# Reshaping a minibinder against a Bacillus DUF3846 protein

Let's begin with a tyrosine at the very end of a protein chain. It belonged to our target, a DUF3846 domain-containing protein from Bacillus, and it shared the binding site with other aromatic rings and several acidic side chains. An 87-residue minibinder faced that surface with two helices.

Target sequence: MKIKKINWISQEASEAEVIVTDGELEIMCFAQPLNYLKENELLEPIYCLDVSDLVKAELSEYRIEKLDDNFSYSFLGQLIDKRDEKVKVGGLLLELGYNIPGDINEGDFISFNCQRLDIY

Starting binder: DLKKLRRKLFEQAPENSQLLKAILEKDPDNEIGQILKKIAIALIFLAYDKSQQAKSGELPPEEAEKELEEILKEVEEVRKEVEKLEQ

Predicted structure:
């Protein structure tokens, strides 16, 4: 995962909108502070803020849908680490910060929403 | 738990700066708001710096937890002052 584009919101506050890509998929993330340059690789998973509506999916595919606000997303991805709550969406790695229900296991595909994606 | 502290800081510290930006857009001469904005920005950078030192192992886990908890307390105190300005 790497930085494709940086759009500064406030340079004084180190606040930016950042497009992150895996080479095929793209997502808009928030960064404050932003400590990456364009084309830098991310050092951490992309952090999901306020995950909701998490359910086991019937389809084994990756989906990304940007919702009608500034940063919200709906995802379909694969749970790869239940303990650390990591989900793969193509070549993108997300950390949910949300307790995974007991009936969902590593390898299962899940659908969920989040309010914002943060990078650090 | 360092993971939980890091996530709290990553979420809460930027919120103060965002709220103060909105307040100062409507009331740019608010001296308390201007001071709080500088403090909020400094806490954002401090939280990031200490979080990275903990991740790299430069700062031992027990010390990192203490320092991140102290920073979170300061972030929470700034939030209380911001809430007074929103009233």
């Amino acid at each position: 995962m790497k930085i494709k584009k940086i759009n500064w919101i406030s340079q004084e506050a180190s606040e930016a909108e950042v497009i992150v890509t895996d080479g095929e998929l793209e997502i808009m993330c928030f960064a404050q502070p932003l400590n990456y340059l364009k084309e830098n690789e991310l050092l951490e998973p992309i952090y999901c803020l306020d995950v909701s509506d998490l359910v086991k999916a019937e389809l084994s595919e990756y989906r990304i849908e940007k919702l009608d606000d500034n940063f919200s997303y709906s995802f379909l991805g694969q749970l790869i680490d239940k303990r650390d709550e990591k989900v793969k969406v193509g070549g993108l790695l997300l950390e949910l910060g949300y307790n995974i229900p007991g009936d969902i296991n590593e390898g299962d595909f899940i659908s969920f929403n989040c309010q914002r994606l943060d990078i650090y | 738990d360092l993971k939980k502290l890091r996530r709290k800081l990553f979420e809460q510290a930027p919120e103060n700066s965002q709220l103060l930006k909105a307040i100062l857009e409507k009331d740019p001469d608010n001296e308390i708001g201007q001071i709080l904005k500088k403090i909020a920005i400094a806490l954002i950078f401090l939280a990031y710096d200490k979080s990275q030192q903990a991740k790299s192992g430069e700062l031992p886990p027990e010390e990192a937890e203490k320092e991140l908890e102290e920073i979170l307390k300061e972030v929470e105190e700034v939030r209380k002052e911001v809430e007074k300005l929103e009233q």

Every structure and outcome you will meet here came from computation, and none was checked by experiment.

## Arg7→Gln

The replacement Arg7→Gln, in the binder's first helix, ranked far lower than the starting design. The arginine had rested against target Tyr47 and Gly97, hydrogen-bonded to the Cys48 backbone and formed a salt bridge with Glu95. The variant had no reliable placement, but a shorter, neutral glutamine probably could not do all those jobs.

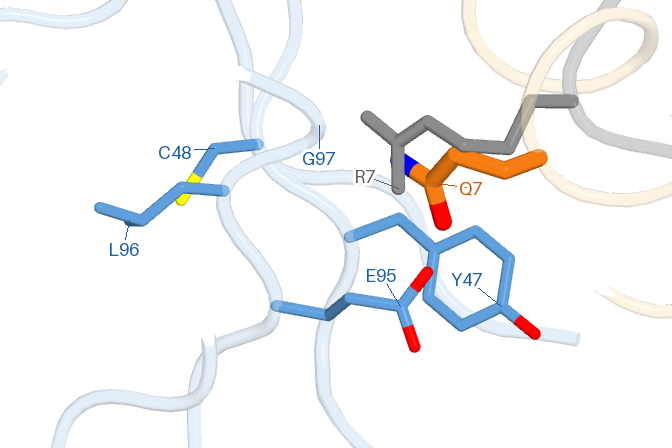
Arg7→Gln laid onto the earlier pose, with the old side chain gray, the new one orange, and target residues including Tyr47 and Glu95 blue. Each close-up shows one of several predicted models, with close polar atoms joined by dashes; the discussion ignores those that don't recur across predictions.

## Arg7→Gln and Tyr48→Arg

Combining Arg7→Gln with Tyr48→Arg was computed to be strongly unfavorable. Binder Tyr48, on the second helix, had lain against target Pro33, Asn35 and the terminal Tyr120. No dependable pose emerged, and since Arg7→Gln was already costly alone, we cannot tell what the second replacement contributed.

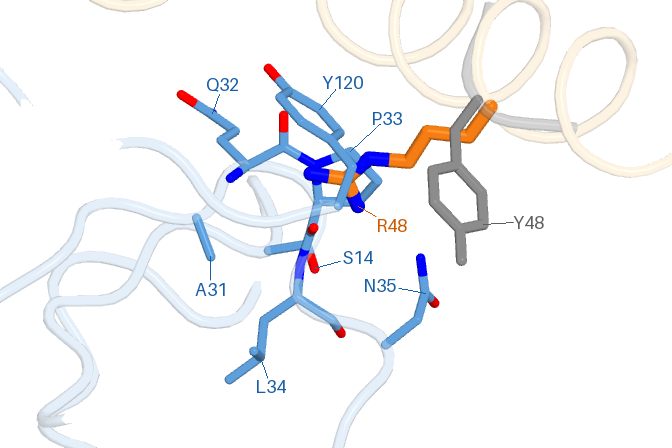
Tyr48→Arg overlaid on the earlier pose, near target Pro33, Asn35 and Tyr120.

## Tyr48→Val

On its own, Tyr48→Val was expected to reduce affinity sharply. The variant's position on the target was uncertain. A small, branched valine presumably could not span target Pro33, Asn35 and Tyr120 as the broad ring had, and aromatic faces are particularly good partners for proline.

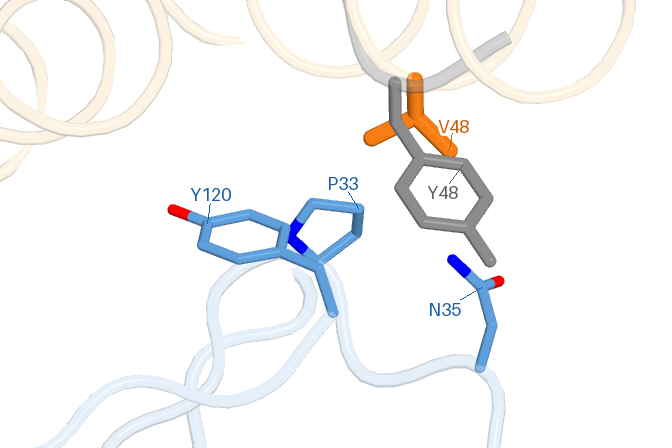
Tyr48→Val superimposed on the earlier pose, with target Pro33, Asn35 and Tyr120.

## Arg6→Tyr and Ser17→Thr

The first-helix pair Arg6→Tyr and Ser17→Thr ranked lower than the starting design. Position 6 traded a salt bridge with target Glu44 for contact with Tyr120, while threonine kept serine's hydrogen bond to target Gln32. The binder also shifted, and its Lys3 lost the bridge to target Asp84 and its Arg7 the bond to Cys48. Those losses may have outweighed the new packing.

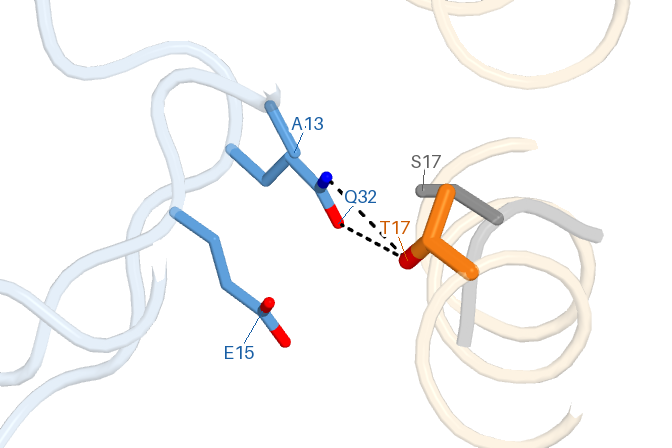
Ser17→Thr beside target Ala13, Glu15 and Gln32.

## Lys3→Arg and Ile41→Phe

Lys3→Arg with Ile41→Phe, one on each helix, was computed to be unfavorable. Arginine gave up lysine's hydrogen bond to the target Asp84 backbone, but kept that salt bridge and added others to Glu85 and Glu95. Phenylalanine touched target Glu12 and Ala13, as isoleucine had. The contacts offered no clear explanation.

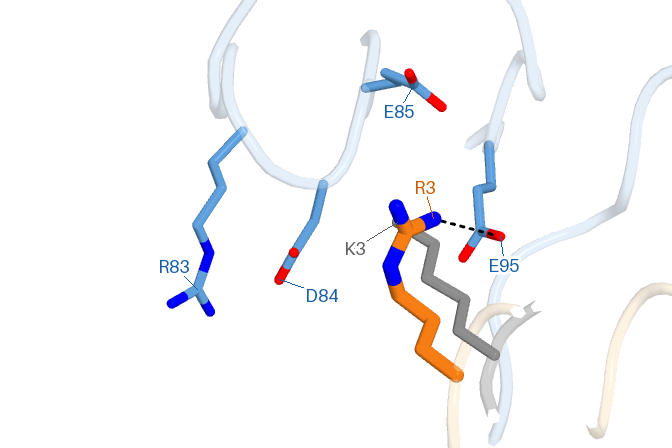
Lys3→Arg among target Asp84, Glu85 and Glu95.

## Glu11→Gln and Phe45→Leu

Reduced affinity was expected for Glu11→Gln with Phe45→Leu. Binder Glu11 had leaned on target Leu49 from the first helix, and Phe45 had covered target Ser14 and Pro33 from the second. Losing the ring may have mattered, but with two replacements and no trustworthy pose, the cause stayed open.

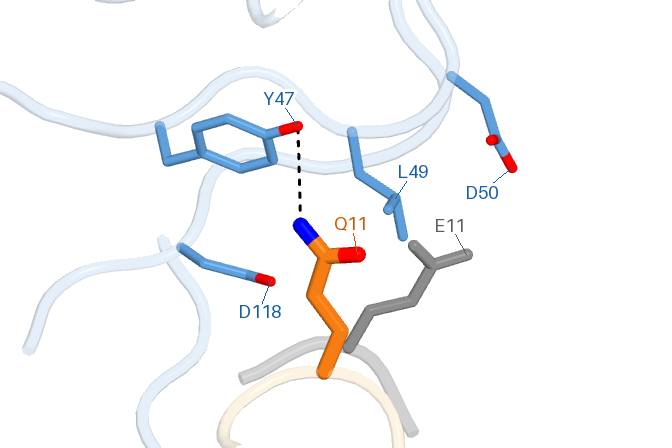
Glu11→Gln near target Tyr47, Leu49 and Asp118.

## Arg6→Lys and Lys37→His

The variant carrying Arg6→Lys and Lys37→His ranked lower. The original residues, one per helix, had formed salt bridges with target Glu44 and Glu12, respectively, and neither newcomer held a steady contact. Lysine's shorter reach and histidine's usually neutral ring could explain that. Elsewhere, several hydrogen bonds disappeared, although binder Tyr48 gained one to target Asn35.

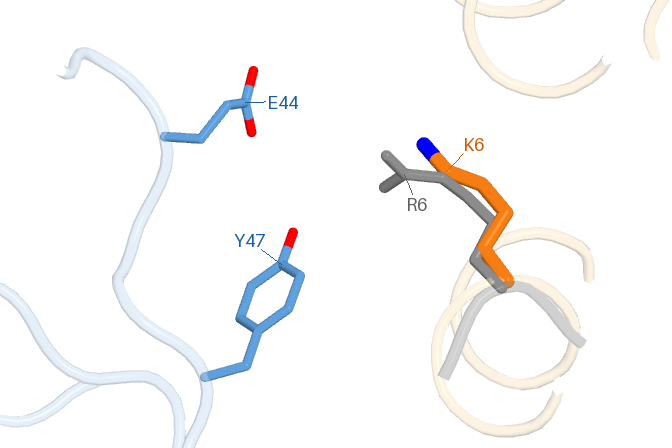
Arg6→Lys with target Glu44 and Tyr47.

## Ile44→Val and Phe45→Leu

Together, Ile44→Val and Phe45→Leu were computed to be highly unfavorable. These second-helix neighbors had both pressed on target Pro33, with Ile44 also meeting Gln32 and Phe45 meeting Ser14. Shrinking both plausibly loosened the fit around the proline, though the resulting pose was too uncertain to show it.

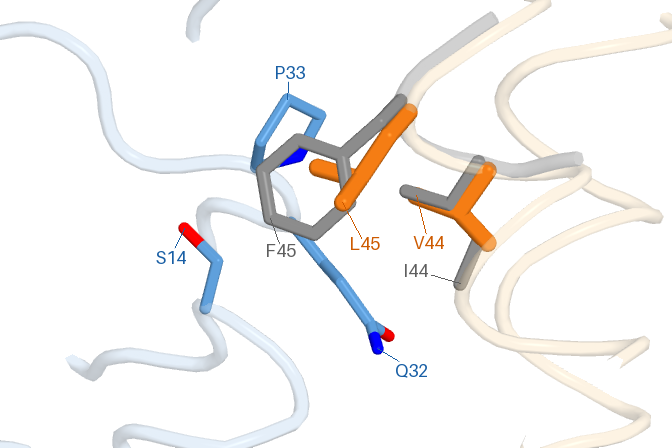
Ile44→Val and Phe45→Leu with target Ser14, Gln32 and Pro33.

## Lys3→Glu and Ile41→Val

Lys3→Glu plus Ile41→Val was expected to reduce affinity greatly. One replacement put a negative charge where lysine had paired with target Asp84, and the other trimmed the side chain lying over target Glu12 and Ala13. No convincing placement emerged, so repulsion, lost packing or both could have been responsible.

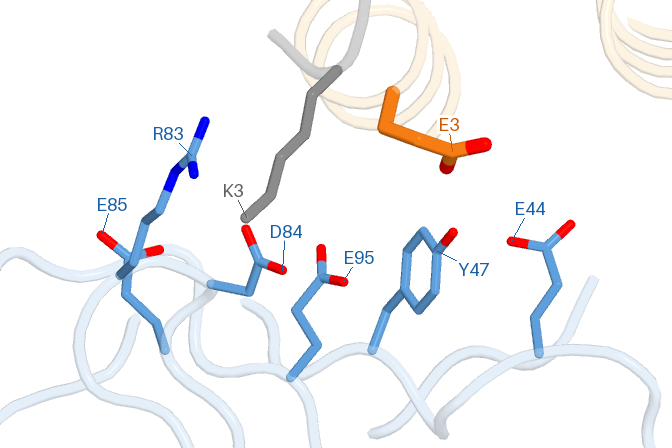
Lys3→Glu laid onto the earlier pose, near target Asp84, Glu85 and Glu95.

## Arg7→Asn

With Arg7→Asn, the binder ranked far lower. As with glutamine, it could not be placed reliably. Notice that both neutral amides had now fared badly alone, which suggested that this position needed arginine's reach along target Tyr47, its charge beside Glu95, or both.

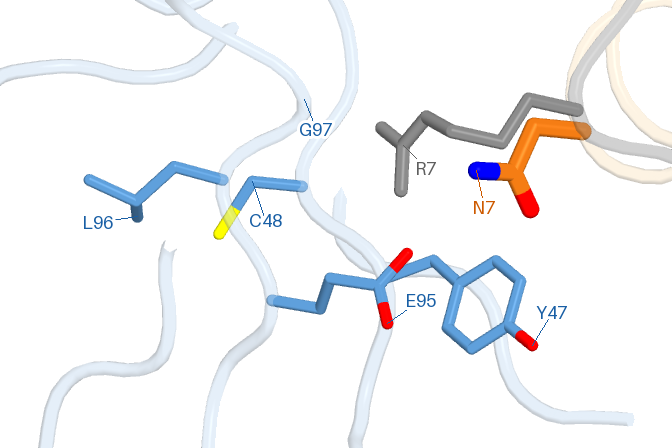
Arg7→Asn overlaid on the earlier pose, beside target Tyr47, Cys48 and Glu95.

## Phe45→Tyr

Adding a hydroxyl through Phe45→Tyr was computed to be unfavorable. The ring still met target Ser14 but left Pro33, and hydrogen bonds from binder Phe10 and Lys55 to the target vanished. Accommodating the polar tip may have drawn the ring off the proline.

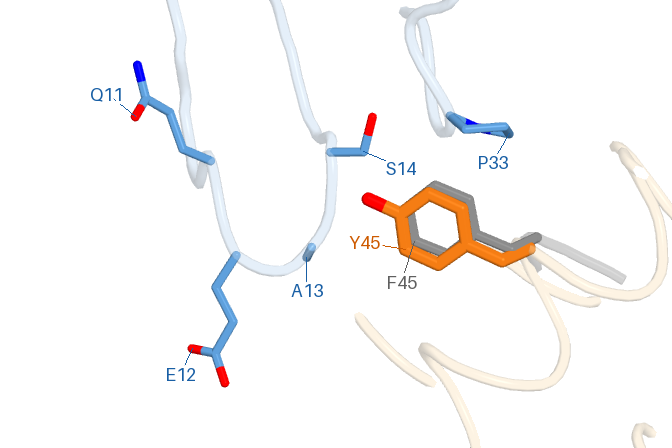
Phe45→Tyr near target Ala13, Ser14 and Pro33.

## Pro14→Leu

Pro14→Leu, in the first helix, left the ranking essentially unchanged. Leucine kept proline's contact with target Gln32 and reached Phe30 too. Elsewhere, hydrogen bonds formed to target Glu15 and Asn35 while polar links to Glu44, Tyr120 and Gln32 broke, perhaps an even trade. The starting sequence remained the best design so far.

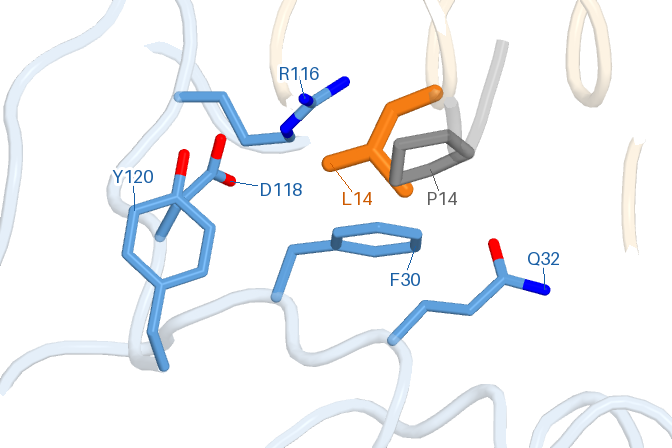
Pro14→Leu beside target Phe30, Gln32 and Tyr120.

## Phe10→Met

Phe10→Met, also in the first helix, ranked higher. Phenylalanine had touched target Tyr47 and Tyr120, with a backbone hydrogen bond to the latter, whereas methionine kept only the packing against Tyr120. A flexible chain may have fitted more comfortably, but the contacts alone did not explain the gain. This became the best design so far, and Met10 was carried forward.

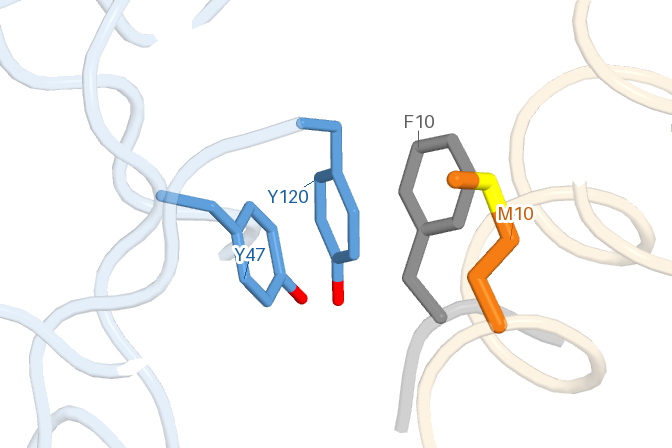
Phe10→Met with target Tyr47 and Tyr120.

## Ile35→Glu

Added to the Met10 design, Ile35→Glu was expected to reduce affinity. Neither residue at this second-helix position made steady contact with the target, so the interface gave no direct answer. Swapping a hydrophobic side chain for a charged one might have disturbed the binder's own packing.

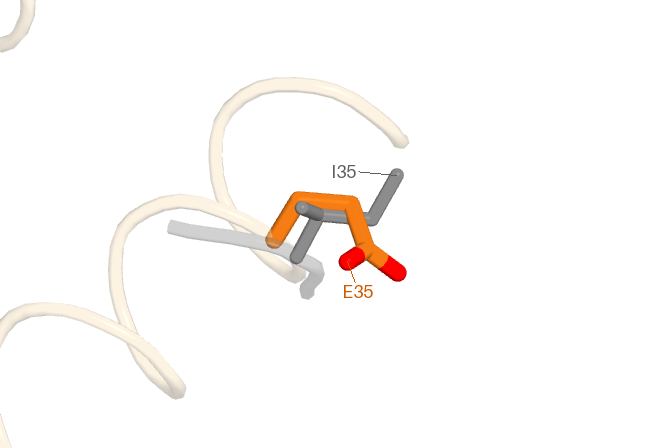
Ile35→Glu, with no target residue close enough to draw.

## Ile41→Thr

Ile41→Thr ranked far lower than the best design so far. Isoleucine had covered target Glu12 and Ala13, but the smaller, more polar threonine only grazed Ala13. Binder Gln18 also lost its hydrogen bond to target Gln32, and Lys21 its salt bridge to target Glu15. Hydrophobic bulk here may have helped seat both helices.

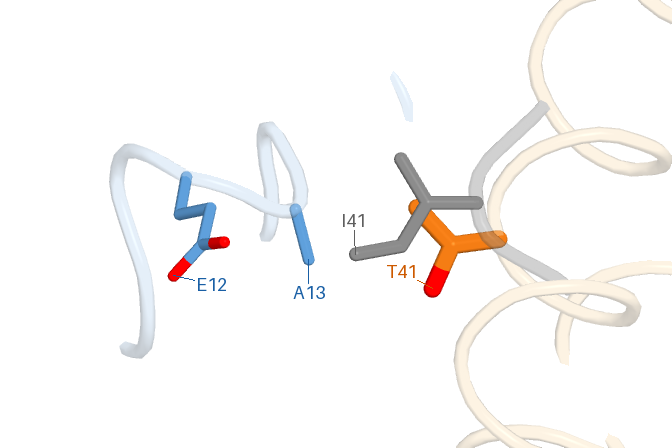
Ile41→Thr next to target Glu12 and Ala13.

## Met10→Val

A large reduction in affinity was expected from Met10→Val. Valine kept the contact with target Tyr120 and added Asp118, but binder Tyr48 came away from Tyr120, and binder Gln18 and Lys21 lost their links to target Gln32 and Glu15. Since methionine and phenylalanine both did better, a short side chain branching near the backbone probably suited this helical position poorly.

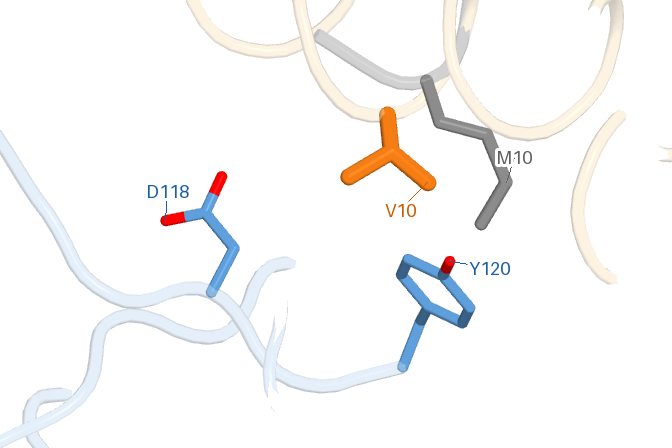
Met10→Val beside target Asp118 and Tyr120.

## Pro14→His and Ser17→Tyr

Pro14→His with Ser17→Tyr, about a turn apart on the first helix, ranked far higher. Where proline had met only target Gln32, histidine lay against Phe30, Gln32 and Tyr120 and hydrogen-bonded to the Gln32 backbone. Where serine had merely brushed target Ala13 and Gln32, tyrosine settled against both and against Glu15, to which it also hydrogen-bonded. Binder Gln18 switched its hydrogen bond from target Gln32 to Glu15, while some second-helix packing was lost.

Why might that help? Rings with polar groups can cover a surface and bond to it at once, which plausibly suited this mixed patch. Neither replacement was tried alone, so the credit belonged to the pair, and both joined Met10 in the best design so far.

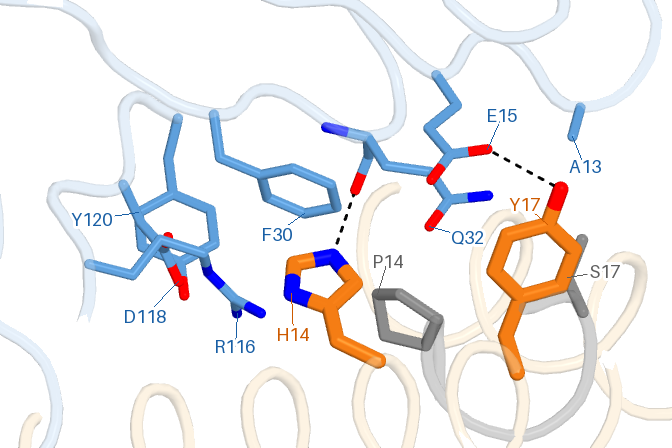
Pro14→His and Ser17→Tyr among target Ala13, Glu15, Phe30, Gln32 and Tyr120.

## Glu11→Asp

Glu11→Asp was computed to be roughly neutral. In this background, glutamate had touched target Tyr47 and Leu49 and hydrogen-bonded to Tyr47. The shorter aspartate kept only Leu49 and sat near the like charge of target Asp118. The contacts did not explain why this cost so little, and Glu11 stayed.

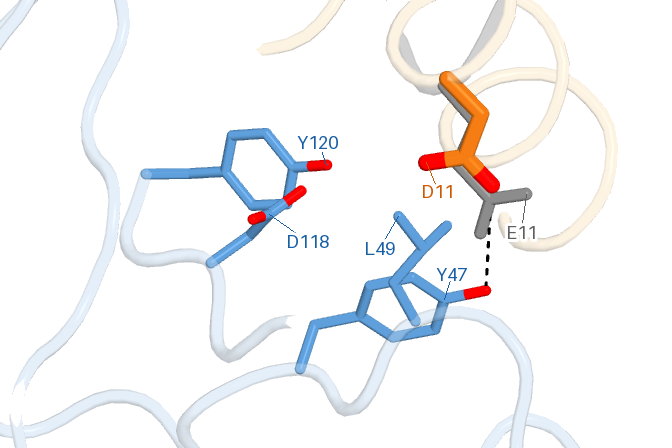
Glu11→Asp near target Tyr47, Leu49 and Asp118.

## What this target asked of a binder

The best design overall carried Phe10→Met, Pro14→His and Ser17→Tyr. It ranked far higher than the start, and its interface was predicted with confidence.

Final binder: DLKKLRRKLMEQAHENYQLLKAILEKDPDNEIGQILKKIAIALIFLAYDKSQQAKSGELPPEEAEKELEEILKEVEEVRKEVEKLEQ

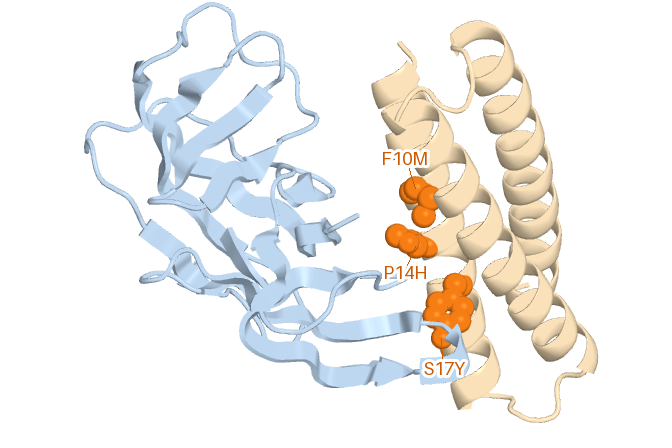
The whole final complex, with the target pale blue, the binder pale orange, and the side chains from Phe10→Met, Pro14→His and Ser17→Tyr as orange spheres.

So what should you take away? On the binder's first helix, the predictions favored a long, positive arginine at position 7, lying along target Tyr47 and sharing Glu95 with binder Lys3. They preferred flexible methionine at 10, against target Tyr120, and the paired polar rings of His14 and Tyr17 over target Phe30, Gln32 and Glu15. On the second helix, they favored hydrophobic isoleucine at 41 against target Ala13, and the aromatic Phe45 and Tyr48 around target Pro33, with binder Ile44 alongside.

The predictions argued against neutral amides at binder position 7, valine at 10 or 48, glutamate at 35, threonine at 41 and tyrosine at 45. More tentatively, since the evidence came from paired replacements, they favored keeping the positive residues at 3, 6 and 37 that began opposite the target's acidic side chains.